# Reading a minibinder's interface with an AraC family ligand binding domain

The starting design is a 64-residue minibinder that lays its N-terminal loop and its first and third helices against an AraC family ligand binding domain-containing protein from Chloroflexota.

Target: MKRYTISDLGSEGPEHVASGLVPGKYIARGALSFHRVGMRTHSEGNHVHDDAEIFVIMQGQGEIEIDGRREPLHAGEVLVIEPGEEHYIIGDPEHPIINLWFHCGNERHPAQQGEA

Starting binder: SSYVKISEFFKSLDIFTKLRAKEGIVSKSRLIKAFKGYSRPTRDFVLDVLEMAGMIISDDELNQ

Structure prediction before any mutation:
């Protein structure tokens, strides 16, 4: 798992290349998730997948459990979940997490294939 | 095109966080102006995310 801030990835200038820090160029799919209780997410059981995923902590605080270890989460943090890492969020009811999660890819719309 | 560039997305979020820190309450129309020149898919996605997260207000709410 890699950890950044929004500013680390969003700062202007040619030296601040998000494509070198996060996987892929394009957002493939994503949604908001809301974690208002102190329970670990666990409805799917062994939650793991073969593609990388990005978490953007929009608001709140809590913990991430990654491959059996727990680390703190704070608003403004960006997490790159590497392929094969088992991951769960533990919310805090006093500071509910709003998490934007998405998967990444290098594919463009098919009609633009072969450009630039 | 319907794709969203990750670099434009994080740049847009950074602009929003800096505007919120400076101005406090940020409206949807304020962000549309700040995102001028961004791709339409990226702008629309960022605005949708921020609105669904309750982090921006409509102009009607601002005028109360």
């Amino acid at each position: 798992m890699k950890r950044y801030t929004i500013s680390d990835l969003g700062s202007e200038g040619p030296e601040h290349v998000a494509s070198g820090l996060v996987p892929g160029k394009y957002i493939a799919r994503g949604a908001l998730s809301f974690h208002r209780v102190g329970m670990r997410t666990h409805s799917e059981g062994n939650h793991v997948h073969d593609d990388a995923e990005i978490f953007v902590i929009m608001q709140g605080q809590g913990e991430i459990e990654i491959d059996g270890r727990r680390e703190p989460l704070h608003a403004g943090e960006v997490l790159v979940i590497e392929p094969g890492e088992e991951h769960y969020i533990i919310g805090d009811p006093e500071h509910p997490i709003i998490n934007l999660w998405f998967h990444c890819g290098n594919e463009r719309h098919p009609a633009q294939q072969g450009e630039a | 095109s319907s794709y969203v560039k990750i670099s434009e997305f994080f740049k847009s979020l950074d602009i929003f966080t800096k505007l919120r820190a400076k101005e406090g309450i940020v409206s949807k129309s304020r962000l549309i102006k700040a995102f001028k020149g961004y791709s339409r898919p990226t702008r629309d996605f960022v605005l949708d995310v921020l609105e669904m997260a309750g982090m921006i207000i409509s102009d009607d709410e601002l005028n109360q």

The binder's Val4 and Ile6 form backbone hydrogen bonds with the target's Ile27 and Lys25, and both helices rest on largely nonpolar strands. All structures and binding outcomes here are predicted from computer models, not measured.

Each candidate is compared with the parent, the best design so far. Swapped residues are the binder's, and the residues they touch are the target's.

## The strand face

One candidate swaps Val4 to Ile and Phe9 to Leu. Val4 touches Ile27, while Phe9 touches Ile27, Leu100 and Phe102. Is it predicted to bind better or worse? Neither, so the parent stays. Ile4 keeps valine's contacts and Leu9 retains only Phe102, suggesting some tolerance for these nonpolar replacements.

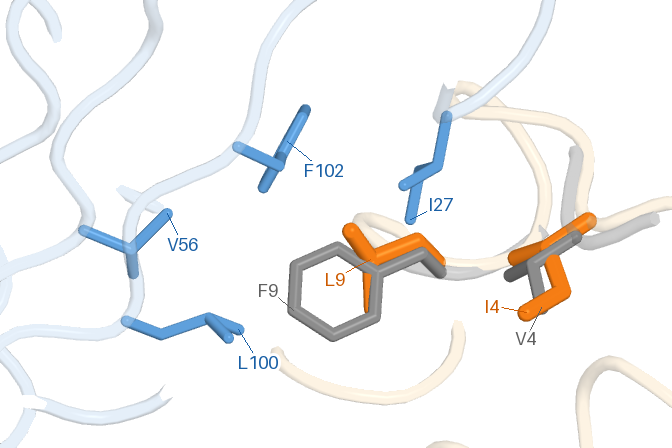
Val4 to Ile and Phe9 to Leu near the target's Ile27, Leu100 and Phe102, with old side chains gray, new ones orange and target residues blue. Here and below, any dashes link polar atoms that lie close in one sampled model; only those that persist from model to model count as bonds in the text.

Next come Phe10 to Ala, Arg20 to Leu and Met55 to Phe. Phe10 lies against Leu9, Val56, Val78 and Phe102, Arg20 grazes Gln59, and Met55 meets Met58 and Gln59. Does modelled binding improve? No, it is far worse, and no reliable pose emerges. Losing a large ring from a hydrophobic patch is a plausible cause, though no swap is isolated.

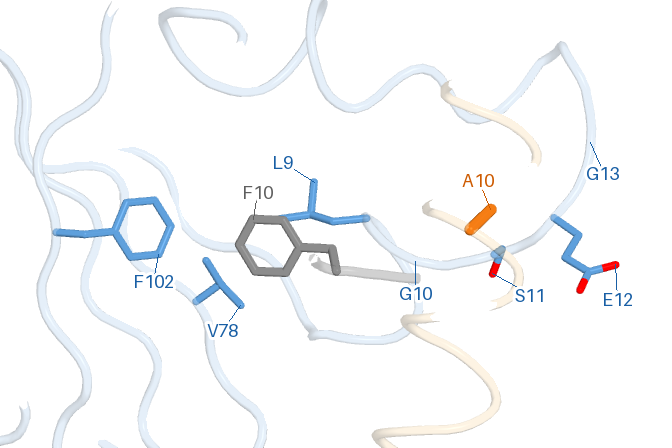
Phe10 to Ala, overlaid on the parent's pose, near the target's Leu9, Val78 and Phe102.

## The N-terminal loop

What about Tyr3 to Leu with Val4 to Pro? Tyr3 rests on Tyr26, and Val4 pairs with Ile27. The predicted grip is tighter, and this candidate becomes the parent. Leu3 keeps Tyr26, adds Pro110 and forms a backbone hydrogen bond with Arg108. Pro4 preserves the Ile27 pairing, and its ring may steady the loop.

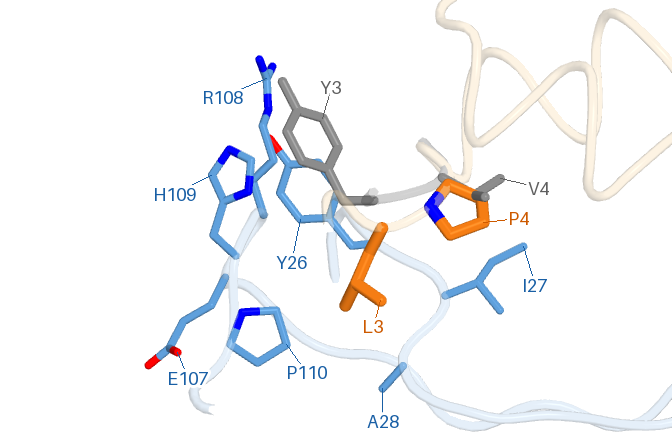
Tyr3 to Leu and Val4 to Pro beside the target's Tyr26, Ile27, Arg108 and Pro110.

Leu3 holds those contacts, and the binder's Ala53 touches Ile98. What is the impact of Leu3 to Met with Ala53 to Ile? Predicted binding strength decreases. Met3 touches Tyr26, Ala28 and Arg108 but loses Pro110 and the hydrogen bond. Ile53 adds Leu32 and Met58, apparently without compensating.

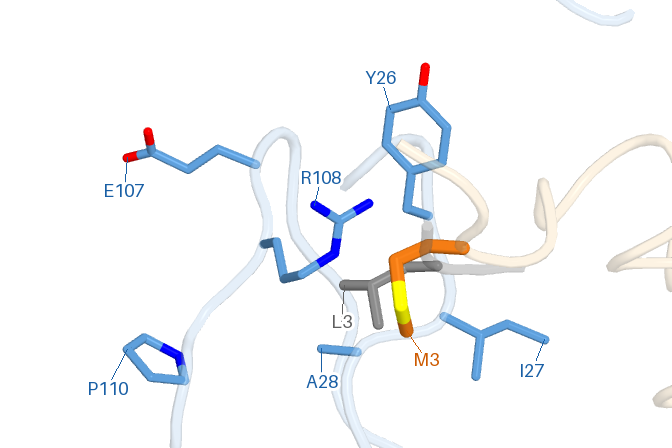
Leu3 to Met near the target's Tyr26, Ala28, Arg108 and Pro110.

Another candidate swaps Pro4 to Ser and Ser7 to Ala. Pro4 pairs with Ile27, while Ser7 only brushes Ala18. Is affinity lost? Yes, a great deal in the model, and the binder shifts. Ala7 reaches Pro14 and Val17, but Ser4 has no stable partner and Leu3 lets go of Arg108 and Pro110. Flexible serine may leave the loop poorly anchored.

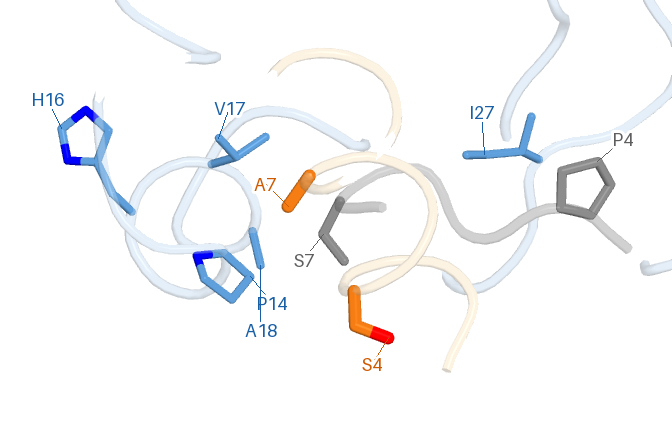
Pro4 to Ser and Ser7 to Ala near the target's Pro14, Val17, Ala18 and Ile27.

Do Leu3 to His and Phe45 to Met make a weaker binder? Leu3 engages Tyr26, Arg108 and Pro110, and Phe45 covers Ile27 and Leu100. Yes, the prediction is much weaker. His3 touches Tyr26, Arg108 and His109 but loses Pro110 and the backbone bond, while Met45 loses Leu100. Either loss could matter.

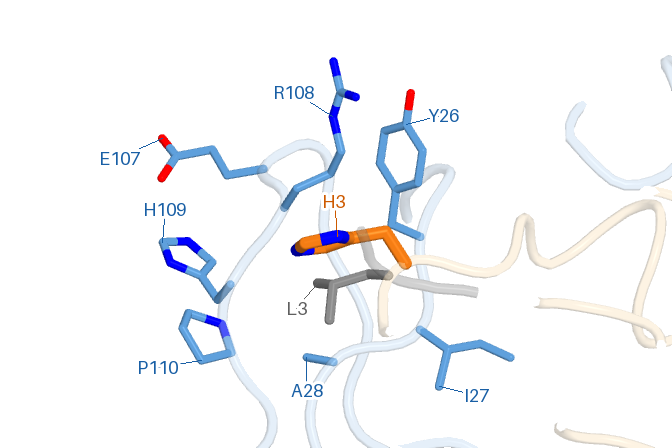
Leu3 to His near the target's Tyr26, Arg108, His109 and Pro110.

## Along the helices

The binder's Ile6 bonds to Lys25 and nestles among Val22, Tyr26, Ile27, Phe102 and Cys104, while Phe10 occupies the patch around Val56 and Val78. Would Ile6 to Val with Phe10 to Gln bind better or worse? Far worse, the model predicts, with no dependable placement. Burying a polar amide on that greasy surface is probably costly.

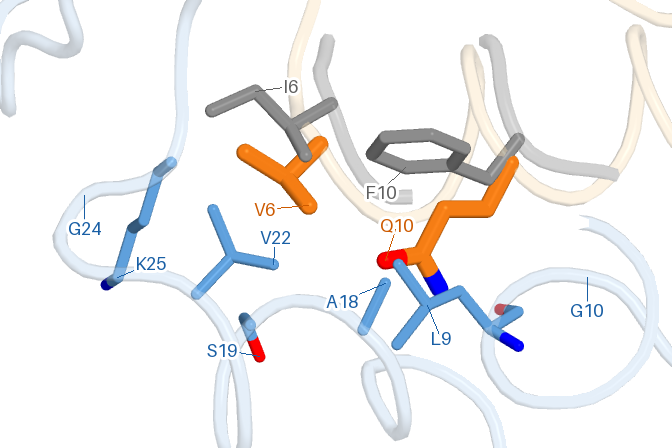
Ile6 to Val and Phe10 to Gln, overlaid on the parent's pose, near the target's Leu9, Val22 and Lys25.

Now Ile6 to Val and Phe10 to Leu alter the same sites, together with Lys11 to His, where lysine touches Gly10. Is binding expected to improve? No, it worsens. Val6 loses Cys104, His11 keeps Gly10, and Leu10 touches only Leu9. Leucine is hydrophobic but seems too small to span the patch.

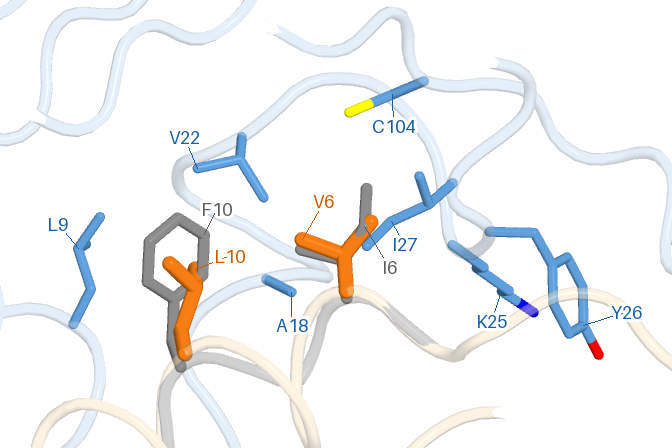
Ile6 to Val and Phe10 to Leu near the target's Leu9, Lys25 and Cys104.

Consider Lys11 to Val with Met55 to Asn. Lys11 touches Gly10, and Met55 touches Met58 and Gln59. Is the modelled fit tighter or looser? Looser. Val11 adds Gly13 and Pro14, and Asn55 hydrogen-bonds to Gln59 but leaves Met58. That lost packing, or valine's poor fit to a helix, may outweigh the gains.

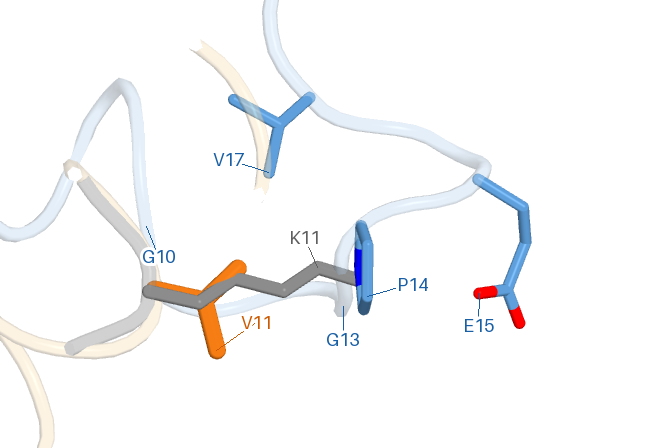
Lys11 to Val beside the target's Gly10, Gly13 and Pro14.

Asp14 touches Gly10, Val49 touches Met58 and Leu100, and Met52 skims Leu32 and Phe34. What is the impact of Asp14 to Tyr, Val49 to Ala and Met52 to Glu? Predicted binding strength increases, making this the parent. Tyr14 spreads over Ser7, Gly10 and Ser11, Ala49 keeps Leu100, and Glu52 rests on Leu32. The binder's Ser1 also gains a hydrogen bond to His109. The absence of a side chain on the target's Gly10 may suit a flat ring, though the three swaps share the credit.

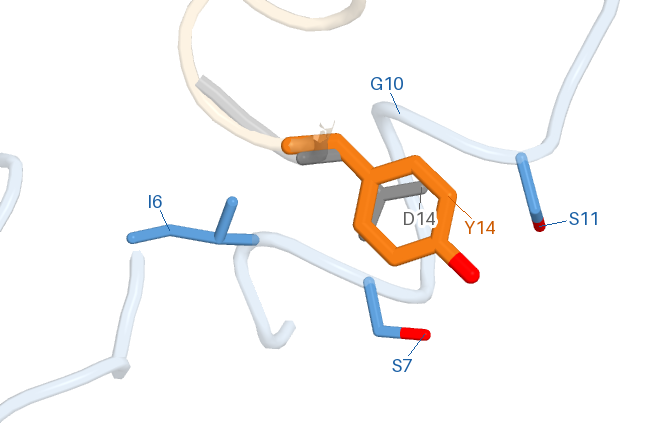
Asp14 to Tyr near the target's Ser7, Gly10 and Ser11.

## The hydrophobic center

The next swaps are Ser7 to Asp, Phe9 to Tyr and Ala53 to Tyr. Ser7 touches Pro14, Phe9 meets Ile27, Val56, Leu100 and Phe102, and Ala53 meets Ile98. Does affinity fall? Yes, predicted affinity drops sharply, leaving no trustworthy pose. Added charge, a buried hydroxyl or crowding could each be responsible.

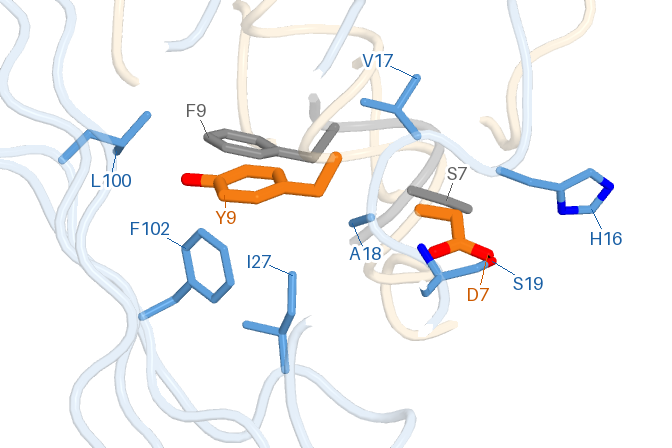
Ser7 to Asp and Phe9 to Tyr near the target's Val17, Ile27, Leu100 and Phe102.

Do Ile6 to Val and Phe10 to Leu, on their own, weaken this parent? Ile6 sits by Lys25, Tyr26, Phe102 and Cys104, and Phe10 spans Leu9, Ile54, Val56, Val78 and Phe102. Yes, modelled binding is weaker. Val6 keeps its partners and adds Ile27, whereas Leu10 again retains only Leu9. This points toward the missing ring, although the N-terminal loop also loses hydrogen bonds.

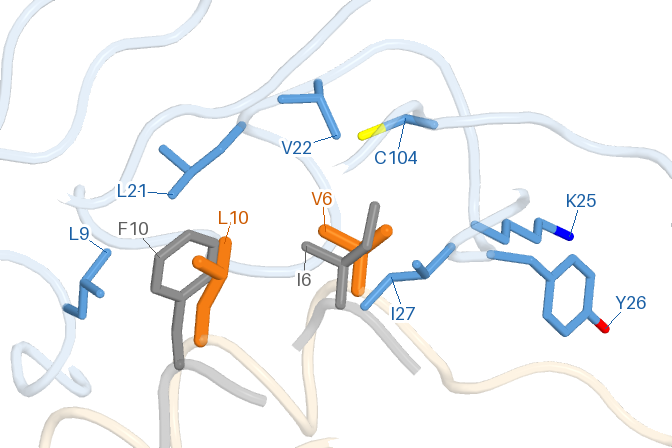
Ile6 to Val and Phe10 to Leu near the target's Leu9, Ile27 and Cys104.

Phe9 sits between Ile27, Val56, Leu100 and Phe102, and Met55 leans on Met58. Would Phe9 to Trp with Met55 to Leu bind better or worse? Far worse by prediction, with no convincing pose. Tryptophan may overfill the site, though Leu55 cannot be cleared.

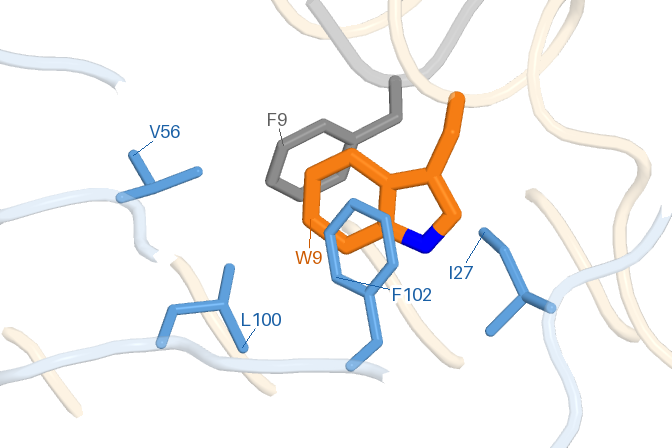
Phe9 to Trp among the target's Ile27, Val56, Leu100 and Phe102.

Phe9 to Tyr alters that same site, here paired with Tyr14 to Ser, at the ring covering Ser7, Gly10 and Ser11. Does computed binding improve? No, it declines. Tyr9 loses Val56 and Leu100, Ser14 keeps only Gly10, and the loop's bonds to Arg108 and His109 disappear. The hydroxyl at position 9 probably suits its nonpolar surroundings poorly, and serine covers less surface.

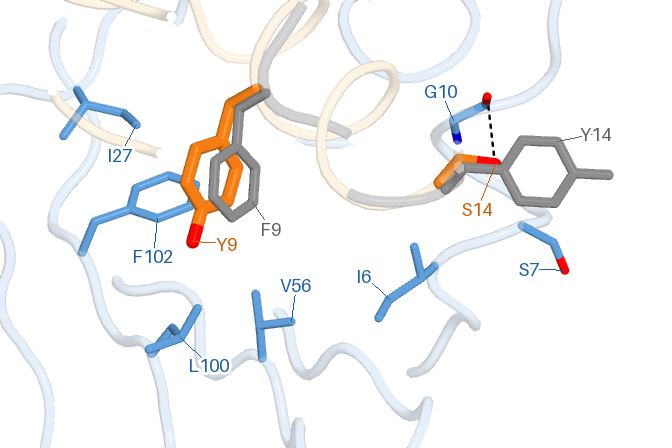
Phe9 to Tyr and Tyr14 to Ser near the target's Gly10, Val56 and Leu100.

## Around the target's Ile27

Leu3 engages Tyr26 and the stretch from Arg108 to Pro110, while Pro4 pairs with Ile27. With Leu3 to Met and Pro4 to Glu, is the predicted hold tighter or looser? Much looser. Met3 merely grazes Gly20 and Val22, and Glu4 finds no lasting contact. As with serine, a flexible polar residue at position 4 seems to unseat the loop.

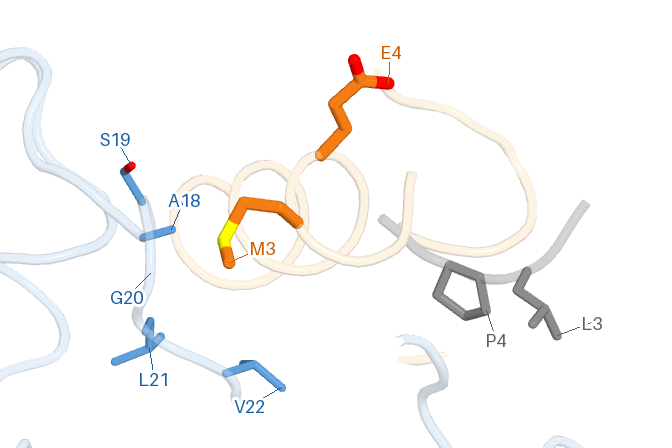
Leu3 to Met and Pro4 to Glu near the target's Gly20 and Val22, with the parent overlaid on the candidate's pose.

Pro4 touches Ile27, Leu13 touches Ile6 and Met58, and Phe45 touches Ile27, Gly30 and Leu100. What is the impact of Pro4 to Phe, Leu13 to Phe and Phe45 to Arg? Computed binding strength falls steeply, and the pose is uncertain. Two bulky rings and a charge on a nonpolar face are all possible causes.

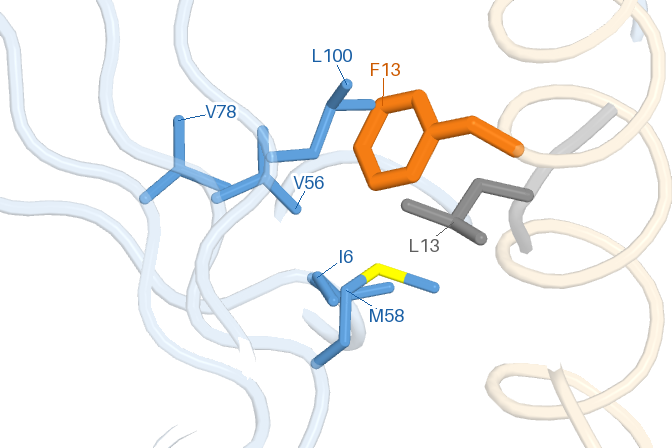
Leu13 to Phe near the target's Ile6, Val56 and Met58.

## What the target wants

The best design carries Tyr3 to Leu, Val4 to Pro, Asp14 to Tyr, Val49 to Ala and Met52 to Glu. It is predicted to bind far better than the start, with a confidently modelled interface.

Final binder: SSLPKISEFFKSLYIFTKLRAKEGIVSKSRLIKAFKGYSRPTRDFVLDALEEAGMIISDDELNQ

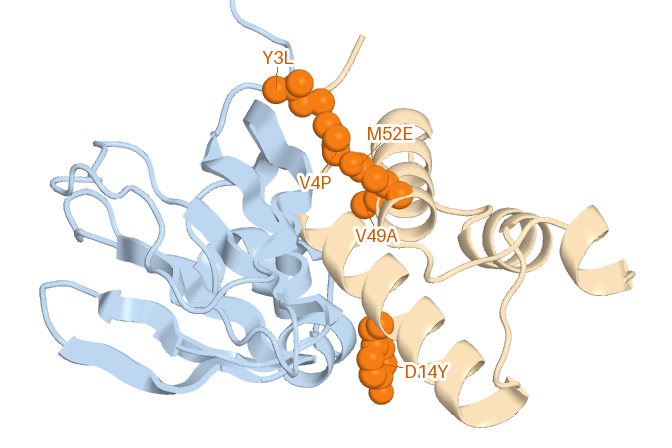
The final complex, with the target pale blue, the binder pale orange and side chains that differ from the start as orange spheres.

The predictions favor a binder loop that pairs with the target's backbone: leucine at position 3 by Arg108, a compact nonpolar residue such as proline at 4 by Ile27, and isoleucine at 6 by Lys25. At the center they favor phenylalanine at binder positions 9, 10 and 45, covering the target's Ile27, Val56, Val78, Leu100 and Phe102, though leucine at 9 is tolerated in one pairing. Toward the edges they favor tyrosine at 14 over the target's Gly10, alanine at 49 and 53, glutamate at 52 and methionine at 55.

Because swaps come in groups, these single-position preferences are inferences. The modelled results argue against polar or bulky residues at position 4, enlarging the ring at 9, shrinking the side chain at 10, and putting polar groups on the hydrophobic face.